Antibody Fv variants modelled against the toxin CcdB

The target was the toxin CcdB from Rhodobacterales. The modelled site comprised several β-strands, a glycine-rich loop and adjoining helical residues.

Target sequence: MTQATIHRLHGGGELVCRIQTDLGIETPYILCAPILPRSDWGALVPKLHIPFHLDDRPHVILMSQMVALPAAQIGPAIGDASACRDDIVAAVDLLVSGF

Starting Fv: VH: EVQLVESGGGLVQPGGSLRLSCAASGFTFEFYGMNWVRQAPGKGLEWVGEIKREYSGYTTHYAESVKGRFTISRDDSKNSLYLQMNSLKTEDTAVYYCARFDRSLFNFFKDPNGSDPWGQGTTVTVSS VL: DIVMTQTPLSLSVTPGQPASISCKSSQSVLNPLGRNKLNWVLQKPGQSPQRLIYEASKRFSGVPDRFSGSGSGTDFTLKISRVEAEDVGVYYCMQLFGLPTFGQGTKLEIK

Predicted complex (target, then binder):
Amino acid sequence: MTQATIHRLHGGGELVCRIQTDLGIETPYILCAPILPRSDWGALVPKLHIPFHLDDRPHVILMSQMVALPAAQIGPAIGDASACRDDIVAAVDLLVSGF
Amino acid sequence: EVQLVESGGGLVQPGGSLRLSCAASGFTFEFYGMNWVRQAPGKGLEWVGEIKREYSGYTTHYAESVKGRFTISRDDSKNSLYLQMNSLKTEDTAVYYCARFDRSLFNFFKDPNGSDPWGQGTTVTVSS
Amino acid sequence: DIVMTQTPLSLSVTPGQPASISCKSSQSVLNPLGRNKLNWVLQKPGQSPQRLIYEASKRFSGVPDRFSGSGSGTDFTLKISRVEAEDVGVYYCMQLFGLPTFGQGTKLEIK
Repeated sequence: MTQATIHRLHGGGELVCRIQTDLGIETPYILCAPILPRSDWGALVPKLHIPFHLDDRPHVILMSQMVALPAAQIGPAIGDASACRDDIVAAVDLLVSGF
Repeated sequence: EVQLVESGGGLVQPGGSLRLSCAASGFTFEFYGMNWVRQAPGKGLEWVGEIKREYSGYTTHYAESVKGRFTISRDDSKNSLYLQMNSLKTEDTAVYYCARFDRSLFNFFKDPNGSDPWGQGTTVTVSS
Repeated sequence: DIVMTQTPLSLSVTPGQPASISCKSSQSVLNPLGRNKLNWVLQKPGQSPQRLIYEASKRFSGVPDRFSGSGSGTDFTLKISRVEAEDVGVYYCMQLFGLPTFGQGTKLEIK
């Protein structure tokens, strides 16, 4: 029930960061950001692409590529990016308000 | 040059086993999911199965027609893809291709739009 | 499994004339990111398959611009604006939304 949990999608096994908080209501779609290995991604856009380590390997959270995914497609939590919470919230503010 | 080369095809009796290999070169093999596709004589293409890259947990999926009998594996250190075929049936007779295509949701990061490698194929014949 | 149905299954075309192949899926192949996970594949005689089109309408590198794809959701079309002798072969649609499946194939011949 926490923001910034890391999940593997069913089927394809892609990693996502849950951006949507748990307000005690189930929604059929969950707002998520893709997580990729750092080696898969080119130049980072400051404030929108958040580098972090998962299992001691560099990864990036792609806030500019946020997507609402069906709740049934999201697997169990396999980690968390709670250390990135302030950066995640700042990215949402930037995308919504331009600051 | 991007290449995929299959090997290990041959003649086998029903109920037998065979292991196919696919050697990859010219690209960073570990960055891609890999697939097996087959074509029975005079028939269309049929997807056999896939194995995802390490990022996706090396997850495998299979066509219903081969589930439980075929096993896909990969060795990223050897740039190699494998297909272990057990309990072979006459309907498994086909040319087997390895191919690099990816159904991942986030493929906009590693778009394969410049290349579409398929191997030359290796023939498996299952007959008495 | 998502069933892919092609029409026609066979096509005979005079050189220089257009050709059109239809592909229909049993369910939508539009993913949550708005991408149609529909590919067109050509197998020329005696050769391995090669993909021509991905995401319904995007050409792979080296594919001539006389090939174009269109459609969304469940209904897709491949068009060849001016058929050439080298276009002979079997054309398959393939979806990558779920576990991959192919259409039955459309054999293109020159008349």

All structures were computed, and every effect described rests on how a structure prediction scored the interface, with nothing measured. Antibody residues carry the prefix H: (heavy) or L: (light) and are numbered sequentially along each chain; unprefixed residues belong to the target. Each mutant was built from, and compared with, the best design so far, termed the incumbent.

H:E30→S + H:G57→L changed a CDR-H1 residue with no stable target contact and a CDR-H2 glycine that grazed R8. The mutant scored far above the starting Fv and became the incumbent. H:S30 remained unengaged, while H:L57 lay against R8. This added packing may have helped, although the mutations were not tested separately.

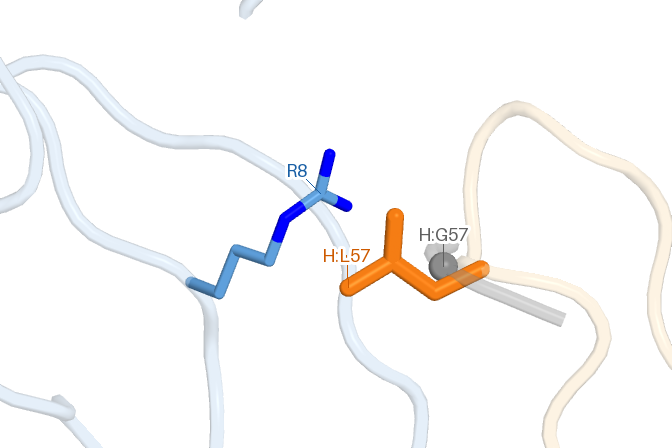
H:G57→L beside R8, with the old side chain gray, the new one orange and target residues blue. These views use one predicted model apiece and draw its polar contacts as dashes; the text follows the consensus of the predictions, so the two can differ.

In H:F31→R + H:K52→L + H:L57→G + H:F109→N, the outgoing residues had respectively brushed S39 and packed against G12, R8 and W41. The set was expected to enhance affinity, and all four mutations were carried forward. H:R31 formed a salt bridge with D40, H:L52 still met G12, and H:N109 only skimmed D40. With glycine restored at H:57, neighbouring H:S56 gained a backbone hydrogen bond to R8. The new polar contacts plausibly outweighed the lost packing.

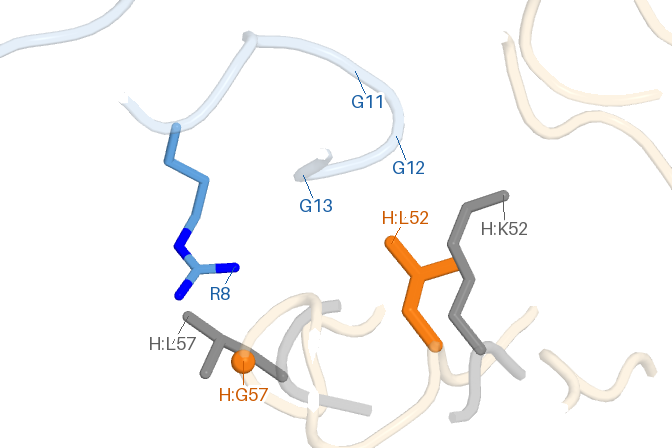
H:K52→L and H:L57→G with R8, G11, G12 and G13.

H:R53→K + H:G57→N + H:S104→P + L:L33→F altered a salt bridge to D40, marginal contacts with R8 and E14, and CDR-L1 packing against V67. It scored far below the incumbent. L:F33 still met V67, but H:K53 lost D40, and H:Y55 and H:S56 shed contacts. Lysine may have lacked the reach and hydrogen-bonding geometry of arginine.

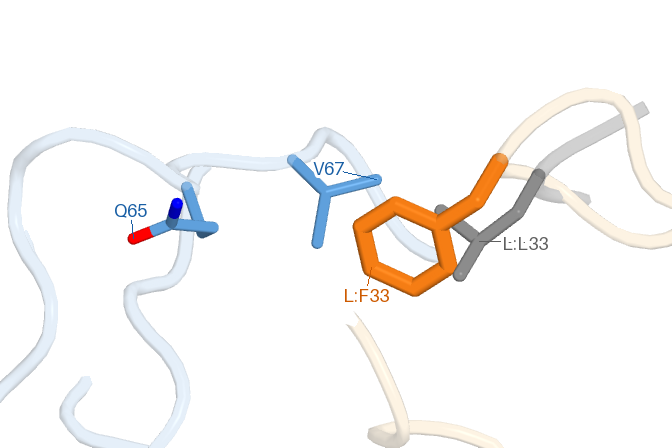
L:L33→F with Q65 and V67.

H:L52→Y + H:Y55→D + H:S104→I + L:L33→G included the CDR-H2 tyrosine that lay against E14, L15 and I35–P37 and hydrogen-bonded to the L15 and I35 backbones. The other residues bordered G12, E14 and V67. Affinity was expected to fall sharply. No reliable pose emerged, although a short, charged aspartate would probably suit the tyrosine's largely nonpolar site poorly.

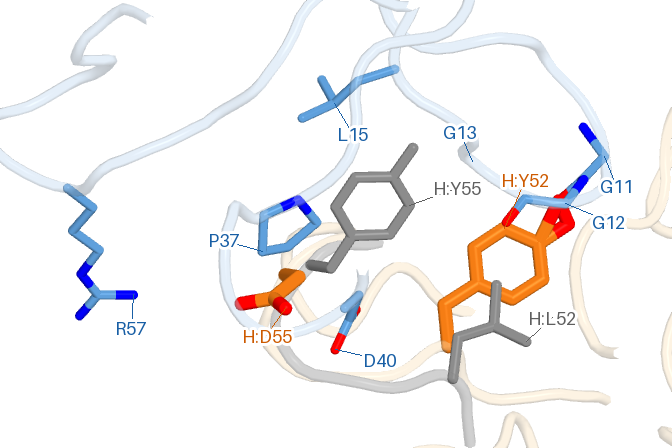
H:Y55→D and H:L52→Y with G11–G13, L15, P37, D40 and R57.

H:S56→M + H:F106→M replaced a serine hydrogen-bonded to R8 and G12 and a CDR-H3 ring resting on L9, E14, V16 and P34. This mutant scored far below the incumbent. Both methionines packed against the target, but the serine's hydrogen bonds and the L9 contact disappeared. Flexible side chains apparently substituted poorly at one or both sites.

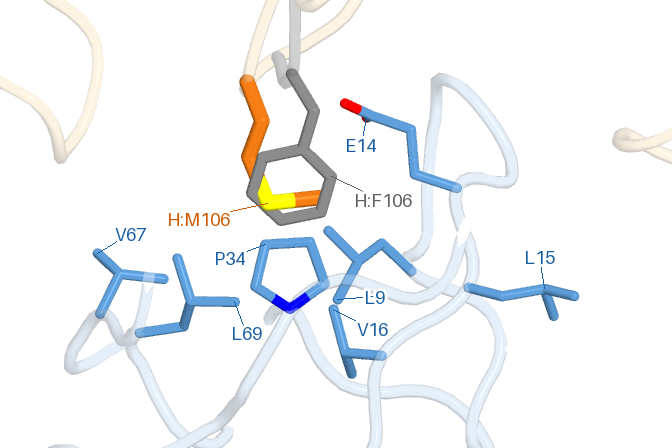
H:F106→M with nearby residues including L9, E14, V16 and P34.

H:R31→N + H:Y55→I + H:S56→Y + L:P32→S involved a D40 partner, the hydrogen-bonding tyrosine and serine, and a proline against L69. It was expected to reduce affinity greatly. The H:31 salt bridge vanished, H:I55 packed only against P37, H:Y56 made neither of the serine's bonds, and L:S32 made only glancing contacts. Any of these losses could have contributed.

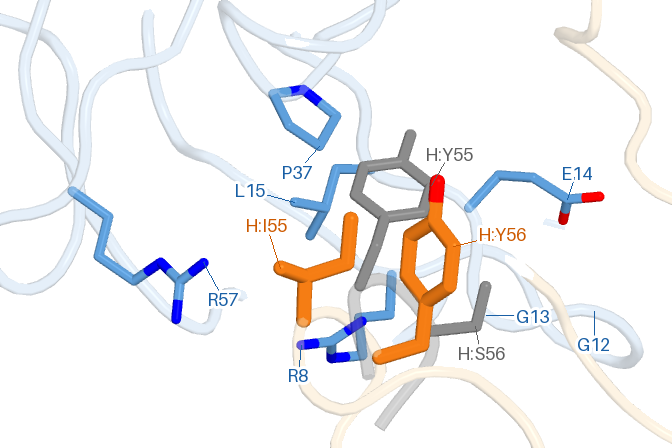
H:Y55→I and H:S56→Y with R8, G12–L15, P37 and R57.

H:R31→H + H:L105→N changed the same D40 partner and a CDR-H3 leucine that met E14 through packing and a backbone hydrogen bond. The pair scored far below the incumbent. H:N105 traded packing for another hydrogen bond to E14, while histidine, shorter than arginine and mostly neutral, scarcely reached D40. The new bond seemingly could not repay these losses.

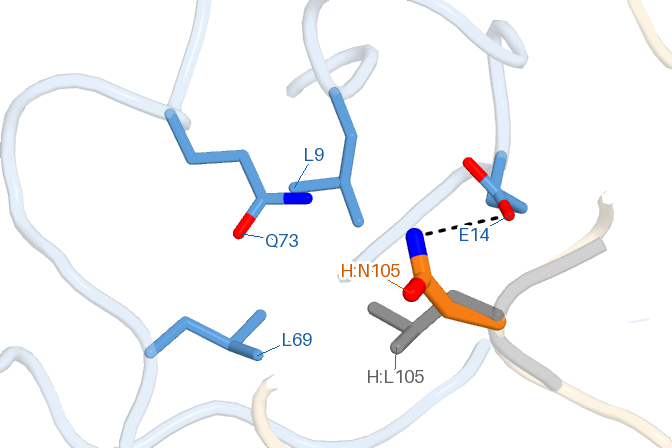
H:L105→N with L9, E14, L69 and Q73.

H:G57→D + H:L105→S replaced the glycine near R8 and the leucine against E14. A large reduction in affinity was expected. H:D57 formed a salt bridge with R8 and H:S105 hydrogen-bonded to E14, but the leucine's packing was gone and H:S56 lost R8 and G13. New polar pairs must compete with water and may have offered little compensation.

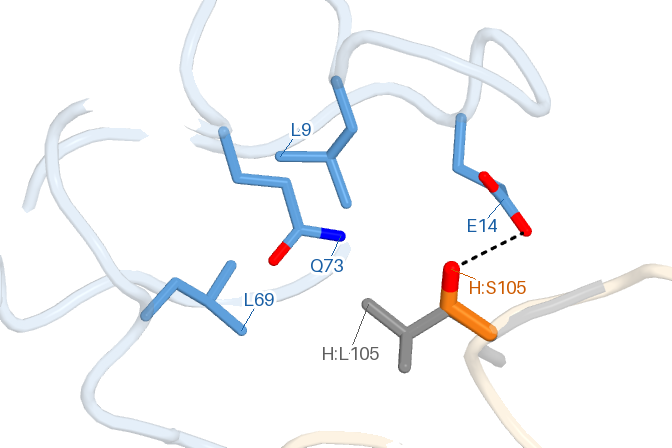
H:L105→S with L9, E14, L69 and Q73.

H:Y55→F + H:F108→I removed the hydroxyl facing the L15 and I35 backbones and a CDR-H3 ring contacting P34, L36, W41, L62 and Q65. The result scored far below the incumbent. H:F55 still packed but lost both of those backbone partners' hydrogen bonds, H:I108 had no stable contact, and the salt bridge from H:E54 to R57 broke. The hydroxyl, the ring or both probably mattered.

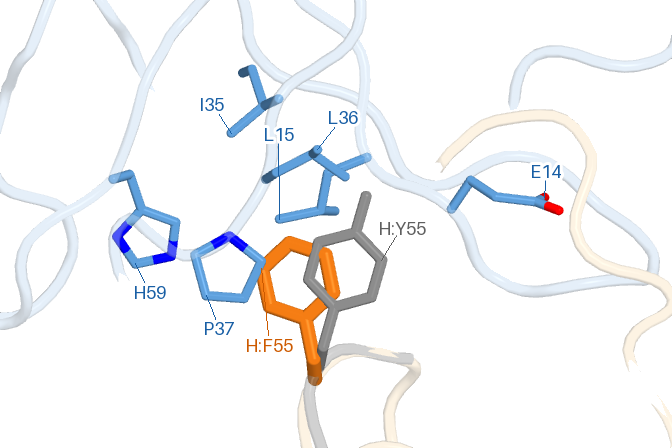
H:Y55→F with E14, L15, I35–P37 and target histidine H59.

L:P32→W + L:L33→I varied the CDR-L1 residues against L69 and V67. It scored about level with the incumbent and was not retained. Both contacts persisted and L:W32 also reached P70, suggesting that this patch accepted different nonpolar shapes.

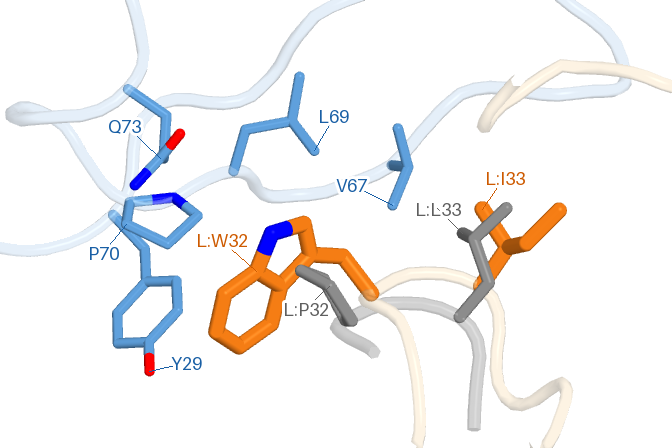
L:P32→W and L:L33→I with Y29, V67, L69, P70 and Q73.

H:S56→N + H:L105→F exchanged the serine at R8, G12 and G13 and the leucine at E14. Predicted affinity was essentially unchanged, and the incumbent stayed. H:N56 kept only the G12 hydrogen bond, while H:F105 packed against L9, L69 and Q73. Broader packing may have offset the lost contacts.

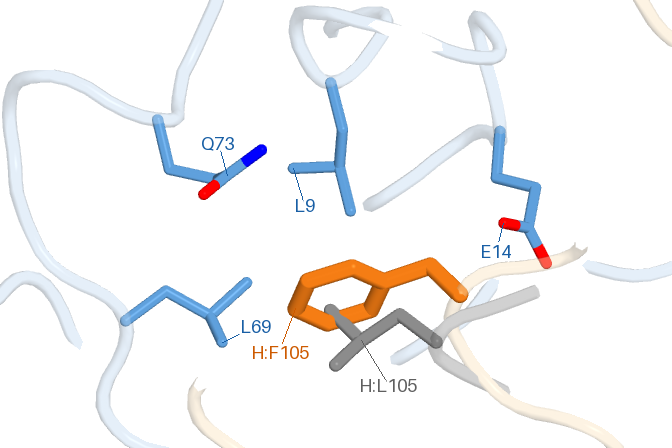
H:L105→F with L9, E14, L69 and Q73.

H:L52→I + H:R53→Y + H:Y55→L + H:S56→R altered CDR-H2 where it met the glycine-rich loop, D40, L15 and I35–P37. It scored far below the incumbent. H:R56 gained a salt bridge with E14, but H:Y53 lost D40 and H:L55 lost L15 and I35, probably the greater costs.

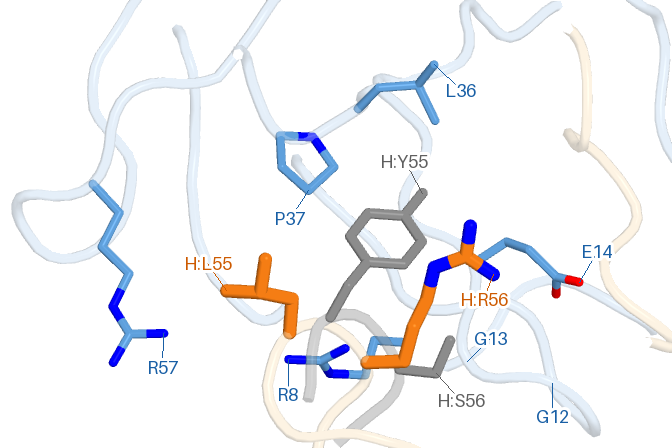
H:Y55→L and H:S56→R with R8, G12–E14, L36, P37 and R57.

H:R53→F + H:E54→Q + H:R103→N + H:L105→V replaced the salt-bridge partners of D40 and R57, an arginine grazing G11, and the leucine against E14. These mutations were expected to reduce affinity substantially. H:V105 reached L9, but both salt bridges were lost, making the neutralised charges a likely cause.

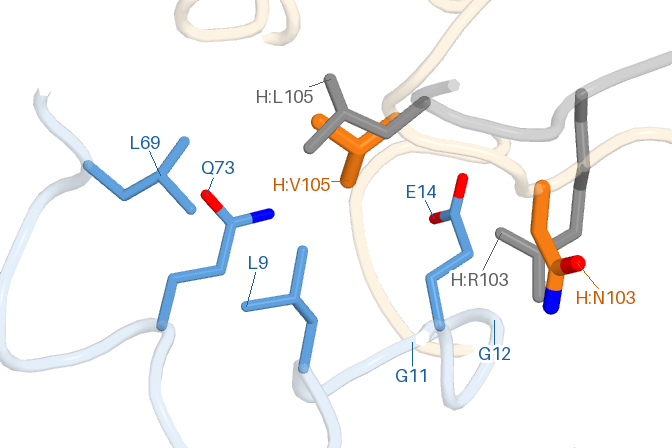
H:L105→V and H:R103→N with L9, G11, G12, E14, L69 and Q73.

H:R53→S + H:E54→W + H:Y55→V + H:S56→W rewrote the stretch bonded to D40, R57, L15, I35, R8 and G12. The mutant scored far below the incumbent. It could not be placed with confidence, so its contacts offered no explanation, though every side chain serving those bonds had been replaced.

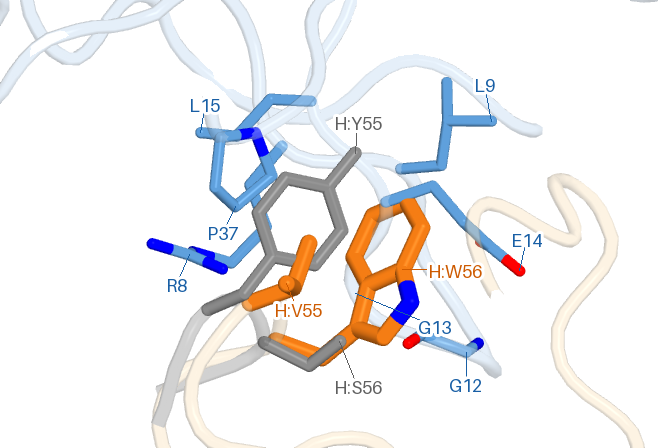
H:Y55→V and H:S56→W, laid onto the incumbent's pose, with R8, L9, G12–L15 and P37.

H:R103→K + H:F108→M changed the arginine near G11 and the ring spanning P34, L36, W41, L62 and Q65. It was expected to reduce affinity. H:K103 remained marginal, and H:M108 kept only L36 and W41, suggesting that methionine filled the ring's site incompletely.

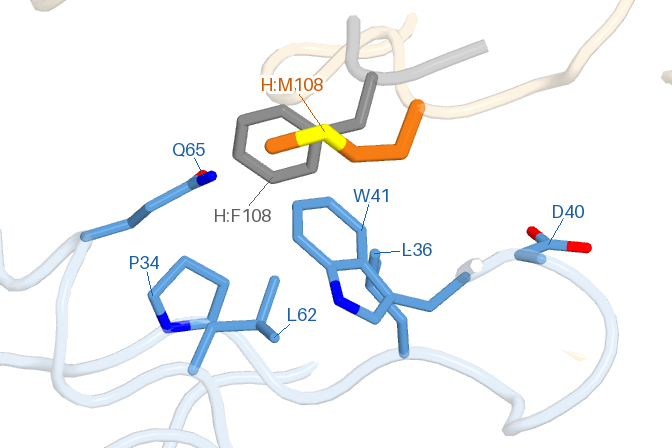
H:F108→M with P34, L36, D40, W41, L62 and Q65.

H:Y55→W + H:L105→K substituted the tyrosine bonded to L15 and I35 and the leucine against E14. It scored far below the incumbent. H:W55 packed broadly and hydrogen-bonded to target H59, and H:K105 paired with E14. However, the bonds to L15 and I35 were lost, as were those of H:S56, perhaps because the larger ring displaced the loop.

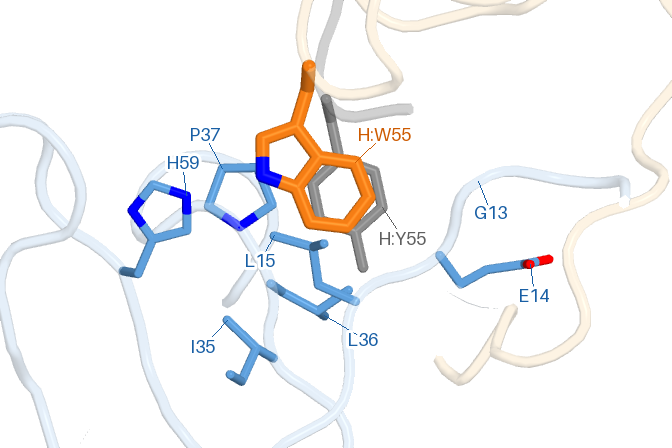
H:Y55→W with G13–L15, I35–P37 and target H59.

H:D102→V + L:F97→N changed CDR-H3 and CDR-L3 residues that lacked stable target contacts. The mutant scored on a par with the incumbent and was not kept. Neither new residue engaged the target, consistent with positions outside the interface.

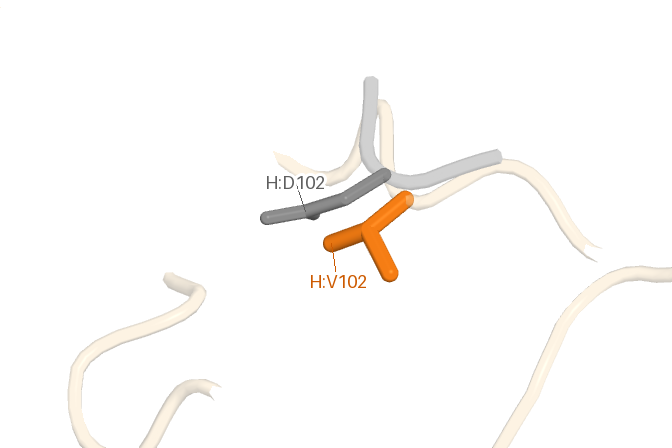
H:D102→V, with no target residue near enough to be drawn.

The best design was therefore the second mutant, which differed from the start by H:E30→S + H:F31→R + H:K52→L + H:F109→N. It scored far above the starting Fv, and its interface was predicted with moderate confidence.

Final Fv: VH: EVQLVESGGGLVQPGGSLRLSCAASGFTFSRYGMNWVRQAPGKGLEWVGEILREYSGYTTHYAESVKGRFTISRDDSKNSLYLQMNSLKTEDTAVYYCARFDRSLFNFNKDPNGSDPWGQGTTVTVSS VL: DIVMTQTPLSLSVTPGQPASISCKSSQSVLNPLGRNKLNWVLQKPGQSPQRLIYEASKRFSGVPDRFSGSGSGTDFTLKISRVEAEDVGVYYCMQLFGLPTFGQGTKLEIK

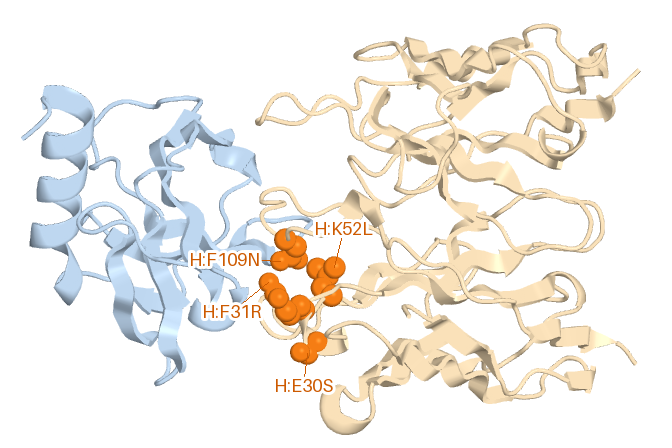
The final complex, with the target pale blue, the Fv pale orange and side chains differing from the start as orange spheres.

Because mutations always came in groups, the preferences of this target remained inferences. The predictions favored arginines at H:31 and H:53 facing D40, glutamate at H:54 facing R57, and tyrosine at H:55, which combined ring packing with hydrogen bonds to the L15 and I35 backbones. They also favored a small polar residue at H:56, leucine or phenylalanine at H:105, and phenylalanines at H:106 and H:108 over the largely nonpolar strands, while L:32 and L:33 tolerated some nonpolar variation. They disfavored combinations that removed those salt bridges, replaced the tyrosine even with another aromatic, put bulk at H:56, or traded CDR-H3 packing for new polar contacts.